# Single substitutions in a nanobody against a Cerrena zonata A/B barrel protein

The target is a stress-response A/B barrel domain-containing protein from the fungus Cerrena zonata.

Target sequence: MTVKHIAFAKFKPTLDSDSKKETFERLKGLIETIHLVEGYTLGPPLKHPLARNQGWDIALLADFQDLETYNEYRQHETHLQMMKLLQGVTEDVLSYQIEVSPAPSKC

Starting binder, a 115-residue nanobody: QVQLVESGGALVQPGGSLRLSCAASGFTSDIVYLRWYRQAPGKEREWVAGMFVVDGYTSYEDSVKGRFTISRDDARNTVYLQMNSLKPEDTAVYYCNVYADRAYWGQGTQVTVSS

The two are predicted to dock like this:
Amino acid sequence: MTVKHIAFAKFKPTLDSDSKKETFERLKGLIETIHLVEGYTLGPPLKHPLARNQGWDIALLADFQDLETYNEYRQHETHLQMMKLLQGVTEDVLSYQIEVSPAPSKC
Amino acid sequence: QVQLVESGGALVQPGGSLRLSCAASGFTSDIVYLRWYRQAPGKEREWVAGMFVVDGYTSYEDSVKGRFTISRDDARNTVYLQMNSLKPEDTAVYYCNVYADRAYWGQGTQVTVSS
Repeated sequence: MTVKHIAFAKFKPTLDSDSKKETFERLKGLIETIHLVEGYTLGPPLKHPLARNQGWDIALLADFQDLETYNEYRQHETHLQMMKLLQGVTEDVLSYQIEVSPAPSKC
Repeated sequence: QVQLVESGGALVQPGGSLRLSCAASGFTSDIVYLRWYRQAPGKEREWVAGMFVVDGYTSYEDSVKGRFTISRDDARNTVYLQMNSLKPEDTAVYYCNVYADRAYWGQGTQVTVSS
């Protein structure tokens, strides 16, 4: 069973555009050093007239081999640094994890 | 009350060095970002260097990389910008900027690099 971690964050309204850019670049740099992450997507909301971002500014999608690996990630020193950084610049965070069954491949 | 006071701006010859200081006081929230900006006459204010307080990670504008160093002295509650190999293009008013619960700006200190 693989684990897919999904997180959203809203920046504080007082955060300037330079700080938003720096935060994205730093978060990317930090997650890339965490070898427990199989793959990730990090970005701002889609810029499109019909997009419904509902005020969220940051989206992270991260893949883990299994639940044990995800639990190690949660305790990883670099992940804790990411959380502390976000705590200083965001006013809201939503996270959600799903467990994904591997598709059958042998018949 | 939050106060940011820059000092150390001066007239210096090309190739010279200066160290700018920013004394920070009155913060009730944890400081998140420490930054230096500059504004040359007739130009927009531009970011020069920054530091993330959580891990001390530093970043620099391309034109100052290798010449400027941002640093912090927690004991003195002071941010520094060490500027080496100064060029006439570095002539500007330099501003300290701190983000905590919001962005705070200093009054600026003038750096002039001229023969």

The site on the target combines a loop (Lys12, Thr14, Leu15, Asp16), a polar helical stretch (Asp18, Ser19, Glu22, Thr23, Arg26) and a second helical stretch (Gln81, Lys84, Leu85, Gly88, Val89). Numbering is sequential along each chain and follows no antibody scheme.

All structures and binding outcomes here come from computation, not experiment. Each mutant carries one substitution in the running best, which is initially the starting nanobody.

## 1. Tyrosine 99 to aspartate

Binder Tyr99, in CDR3, hydrogen-bonds to target Thr14 and rests against Thr14 and Leu15. Predicted affinity for the aspartate mutant goes down. No reliable binding pose emerges, but a short, charged side chain probably cannot cover the loop as the ring does.

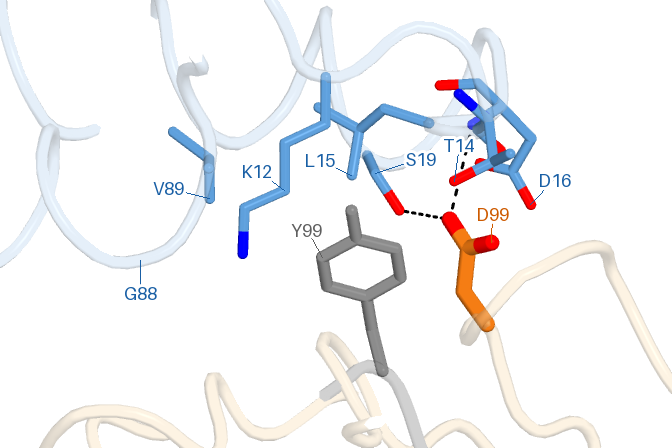
Tyrosine 99 (gray) to aspartate (orange), with target residues in blue, including Thr14, Leu15 and Asp16. The close-ups each come from a single predicted structure, whose polar contacts are dashed; the text follows the consensus of the predictions, so the two can differ.

## 2. Tyrosine 57 to glutamate

In CDR2, Tyr57 lies against target Arg26. Introduced into the running best, glutamate produces a large predicted loss in binding. The mutant cannot be placed with confidence. Although glutamate could pair with arginine, the result suggests that Arg26 is better served here by a flat aromatic face.

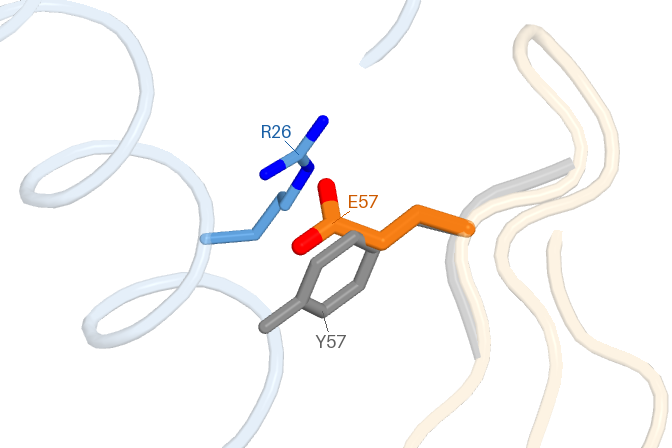
Tyrosine 57 to glutamate, overlaid on the earlier pose beside target Arg26.

## 3. Alanine 100 to serine

Ala100 of CDR3 only grazes target Lys12 and Gly88. With serine, the binder is predicted to bind about as strongly as the running best. Ser100 makes no consistent target contact, so its hydroxyl apparently finds no partner there. Alanine stays.

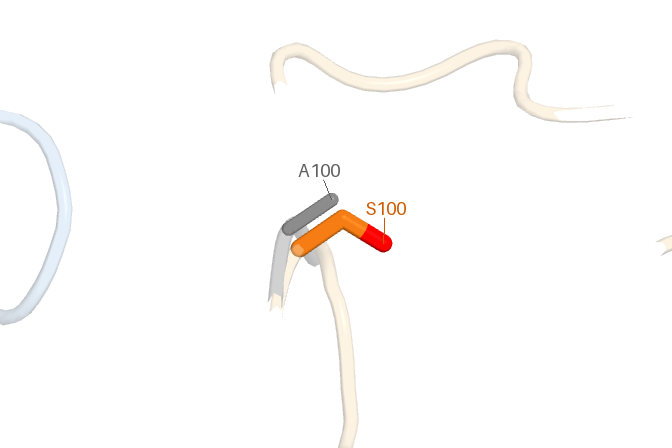
Alanine 100 to serine, with no target residue near enough to draw.

## 4. Arginine 35 to glutamate

Arg35, in CDR1, forms a salt bridge with target Asp16 and a hydrogen bond to Ser19. After substitution with glutamate, the binder is expected to show a large loss in affinity. Its pose is unresolved. Reversing the charge plausibly turns attraction into repulsion near the target's acidic Asp16, Asp18 and Glu22.

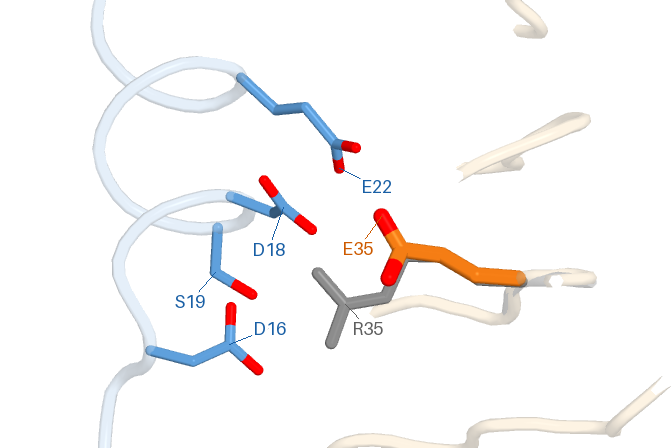
Arginine 35 to glutamate, overlaid on the earlier pose with target Asp16, Asp18, Ser19 and Glu22.

## 5. Arginine 35 to leucine

Leucine replaces the same arginine, the partner of target Asp16 and Ser19. The computed result is a large regression from the running best. No dependable complex is obtained. Because leucine is neutral, repulsion alone cannot explain the sensitivity of this position, and the missing polar bonds probably matter.

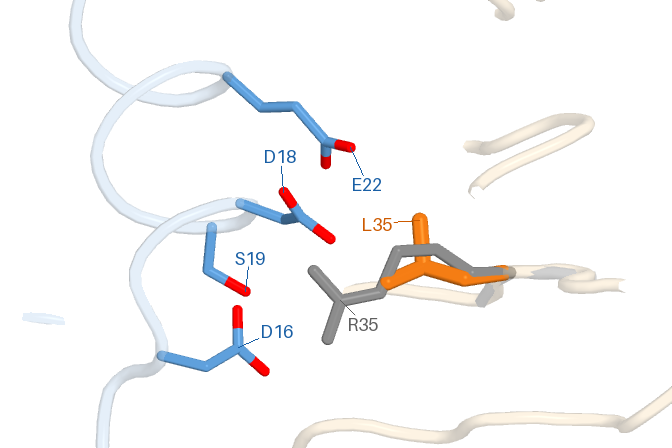
Arginine 35 to leucine, overlaid on the earlier pose near target Asp16, Ser19 and Glu22.

## 6. Arginine 35 to isoleucine

This mutant puts a beta-branched side chain where Arg35 reaches target Asp16 and Ser19. Predicted affinity goes down sharply. The binding geometry is uncertain, but isoleucine, like leucine, offers neither a charge nor a side-chain hydrogen-bond donor, which is the likely reason.

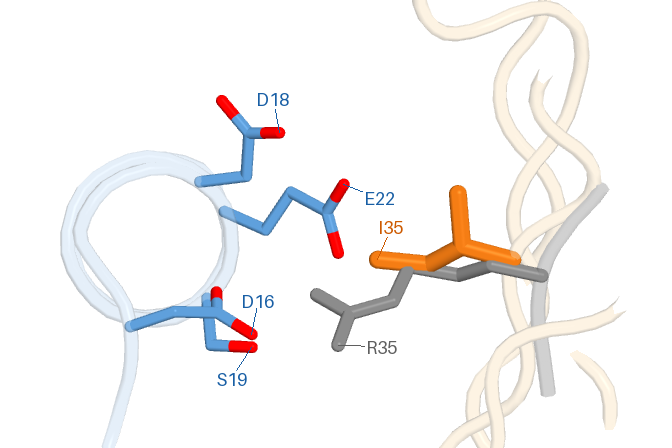
Arginine 35 to isoleucine, overlaid on the earlier pose near target Asp16, Ser19 and Glu22.

## 7. Tyrosine 99 to asparagine

A neutral amide replaces the binder ring that lies on target Thr14 and Leu15. Introduced into the running best, asparagine produces a predicted loss in binding. No clear pose results. The ability to hydrogen-bond seems insufficient without tyrosine's reach and surface.

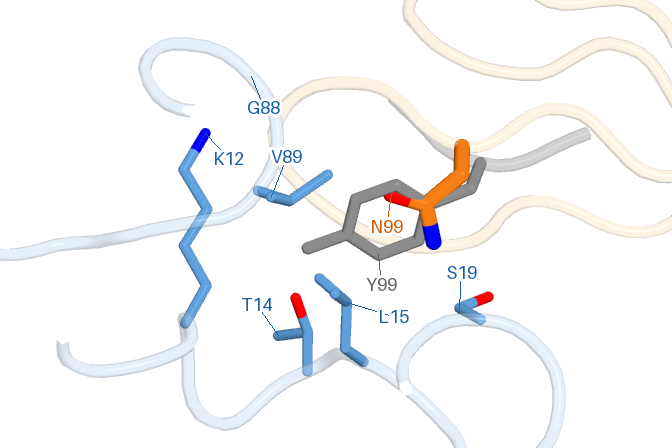
Tyrosine 99 to asparagine, with target residues including Lys12, Thr14 and Leu15.

## 8. Alanine 103 to asparagine

Ala103, in CDR3, makes only marginal contact with target Asp16. With asparagine, the binder is predicted to bind more strongly than the running best. Asn103 hydrogen-bonds to Asp16, and the gain probably arises because its amide can donate to a carboxylate that a methyl group cannot engage. This mutant becomes the running best.

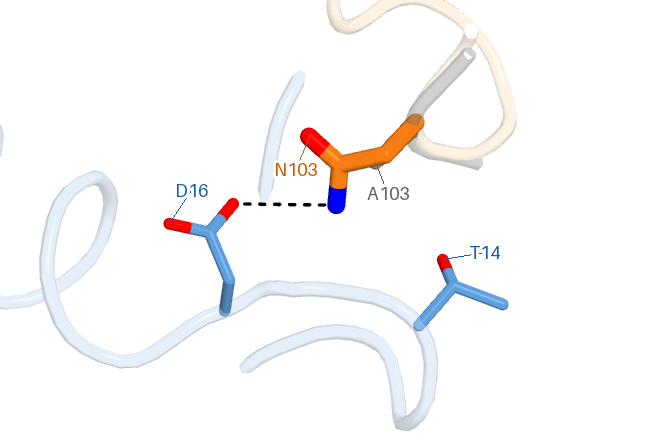
Alanine 103 to asparagine, beside target Thr14 and Asp16.

## 9. Tyrosine 99 to isoleucine

With Asn103 in place, binder Tyr99 still hydrogen-bonds to target Thr14 and covers Thr14 and Leu15. After substitution with isoleucine, the binder is expected to show a large loss in affinity. Ile99 merely brushes target Thr14, Asp16 and Ser19. Binder Asp101 loses its backbone hydrogen bond to target Thr14, and binder Val32 leaves target Gly88. Binder Phe52 gains contact with target Val89 but loses Arg26. Hydrophobicity alone thus appears inadequate, and the tyrosine may help seat the whole interface.

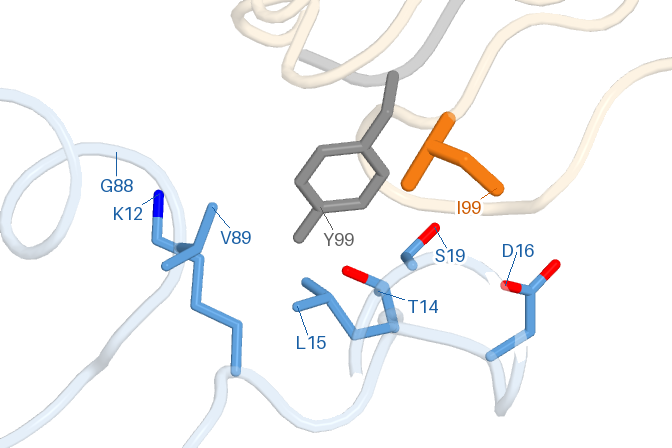
Tyrosine 99 to isoleucine, with target residues including Thr14, Leu15, Asp16 and Ser19.

## 10. Tyrosine 99 to asparagine alongside Asn103

Asparagine again replaces the tyrosine on target Thr14 and Leu15, now in the binder carrying Asn103. The computed result is a large regression from the running best. The mutant has no trustworthy pose, and Asn103 apparently cannot compensate for the missing ring.

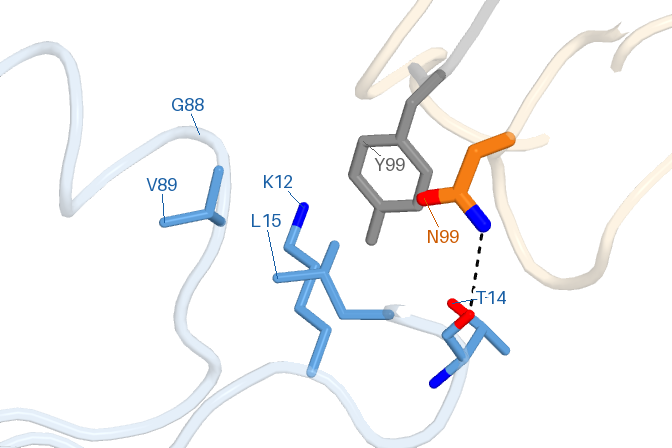
Tyrosine 99 to asparagine, with target Lys12, Thr14, Leu15, Gly88 and Val89.

## 11. Arginine 35 to alanine

Binder Arg35 still bonds to target Ser19 and Asp16, sharing the latter with binder Asn103. Predicted affinity for the alanine mutant falls steeply. No well-defined complex forms in the prediction. The neutral hydrogen bond from Asn103 seems to supplement the salt bridge without being able to replace it.

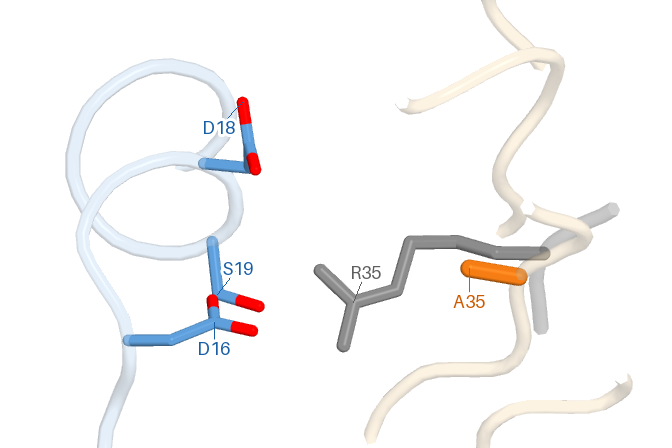
Arginine 35 to alanine, with target Asp16, Asp18 and Ser19.

## 12. Leucine 34 to methionine

Leu34, in CDR1, has no persistent contact with the target. Introduced into the running best, methionine produces essentially no net change in predicted binding. Met34 also stays out of the interface, which probably explains the tolerance, although binder Phe52 loses its contact with target Glu22. Leucine is retained.

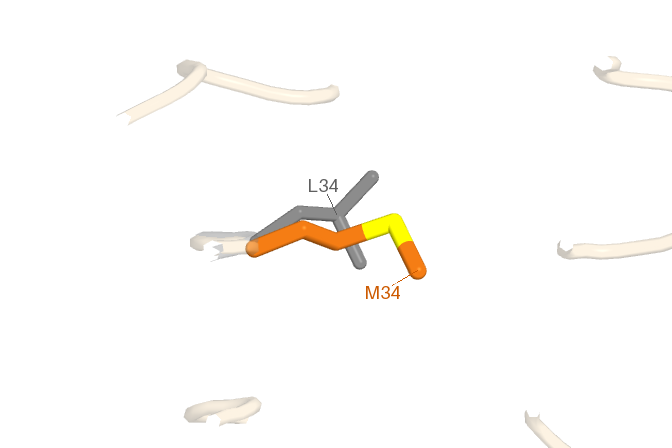
Leucine 34 to methionine, with no target residue close enough to show.

## 13. Arginine 35 to glycine

Glycine takes the place of the arginine that bonds to target Asp16 and Ser19. This binder is predicted to bind far more weakly than the running best. Its placement is unreliable. Small, hydrophobic and acidic replacements all fare badly, which points to a need for arginine's long, positively charged side chain.

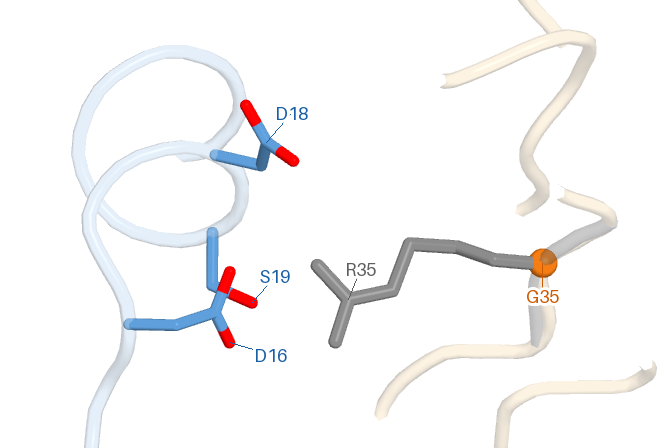
Arginine 35 to glycine, overlaid on the earlier pose with target Asp16, Asp18 and Ser19.

## 14. Tyrosine 33 to methionine

In the starting complex, Tyr33 of CDR1 touches target Ser19, Leu85 and Val89 and hydrogen-bonds to Thr23, but in the running best it rests only on Ser19. After substitution with methionine, the binder is expected to show a gain in affinity. Met33 lies against both Ser19 and Glu22 of the target, perhaps because a flexible chain follows the helix surface better than a rigid ring. This mutant becomes the running best.

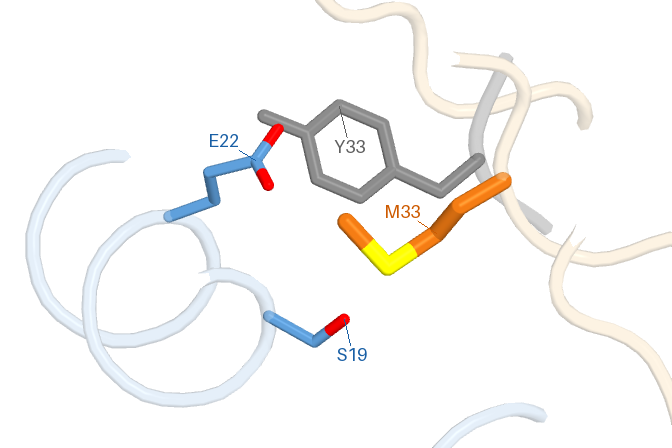
Tyrosine 33 to methionine, beside target Ser19 and Glu22.

## 15. Phenylalanine 52 to glutamate

Phe52, in CDR2, spans both helical stretches, touching target Glu22, Thr23, Arg26 and Leu85. With glutamate, the computed result is a large regression from the running best. No pose is assigned with confidence. The substitution probably sacrifices nonpolar packing while bringing a negative charge close to Glu22.

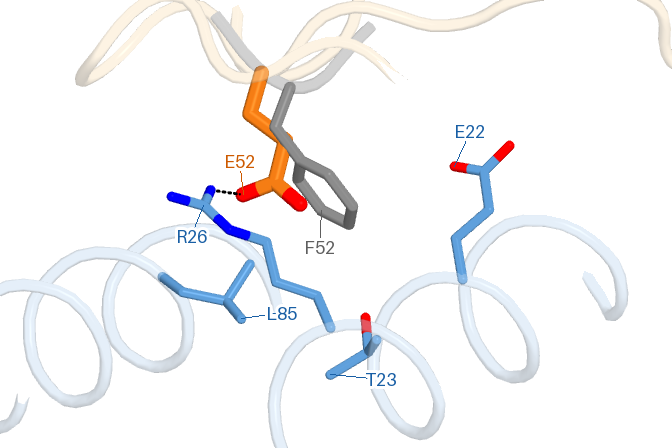
Phenylalanine 52 to glutamate, with target Glu22, Thr23, Arg26 and Leu85.

## 16. Glycine 50 to leucine

Gly50, in CDR2, scarcely reaches target Glu22. Predicted affinity for the leucine mutant goes down sharply. Leu50 presses against Glu22, and new hydrogen bonds join binder Ser59 to Glu22 and binder Asn103 to the backbone of target Thr14. However, Glu22 loses its contact with binder Met33 and the salt bridge it makes with binder Arg35 in the running best. Binder Tyr37 also stops packing against target Asp18. The added bulk seems to displace interactions worth more than those it creates.

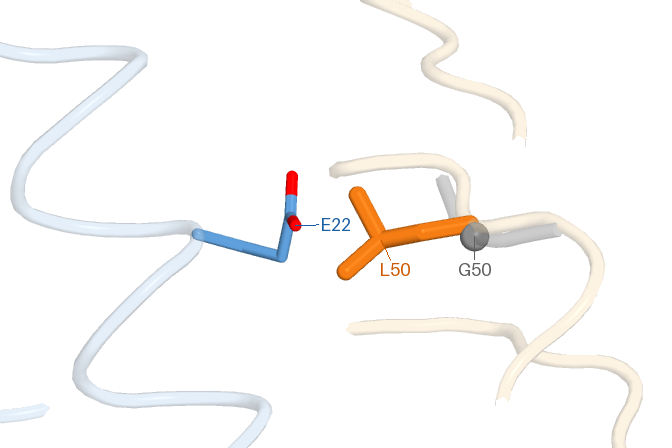
Glycine 50 to leucine, beside target Glu22.

## The final design and what the target favors

The best design overall carries alanine 103 to asparagine and tyrosine 33 to methionine. It is predicted to bind far better than the starting nanobody, and its modelled interface is of moderate confidence.

Final sequence: QVQLVESGGALVQPGGSLRLSCAASGFTSDIVMLRWYRQAPGKEREWVAGMFVVDGYTSYEDSVKGRFTISRDDARNTVYLQMNSLKPEDTAVYYCNVYADRNYWGQGTQVTVSS

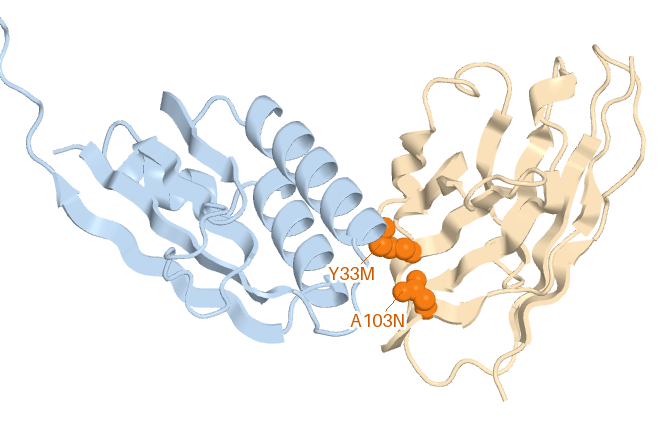
The final complex, with the target pale blue, the binder pale orange and the substituted Met33 and Asn103 side chains as orange spheres.

The predictions favor arginine at binder position 35, where it bridges target Asp16 and Glu22 and hydrogen-bonds to Ser19. They also favor aromatic binder side chains: Tyr99 on the target's Thr14 and Leu15, Phe52 across the helical stretches, and Tyr57 on target Arg26. The evidence is broadest for positions 35 and 99, since 52 and 57 are tested only with glutamate. The binder's framework residues Tyr37 and Trp47 meet target Asp18, and its Asp55 pairs with target Arg26, but their importance is untested.

Around these anchors, predicted binding benefits from a hydrogen-bonding amide at position 103 and a flexible, nonpolar methionine at 33. Conservative substitutions at 34 and 100, which have little or no target contact, make little difference. The predictions argue against removing the positive charge at 35, shortening the tyrosine at 99, exchanging the rings at 52 or 57 for acids, and filling the space at Gly50 with a side chain as bulky as leucine.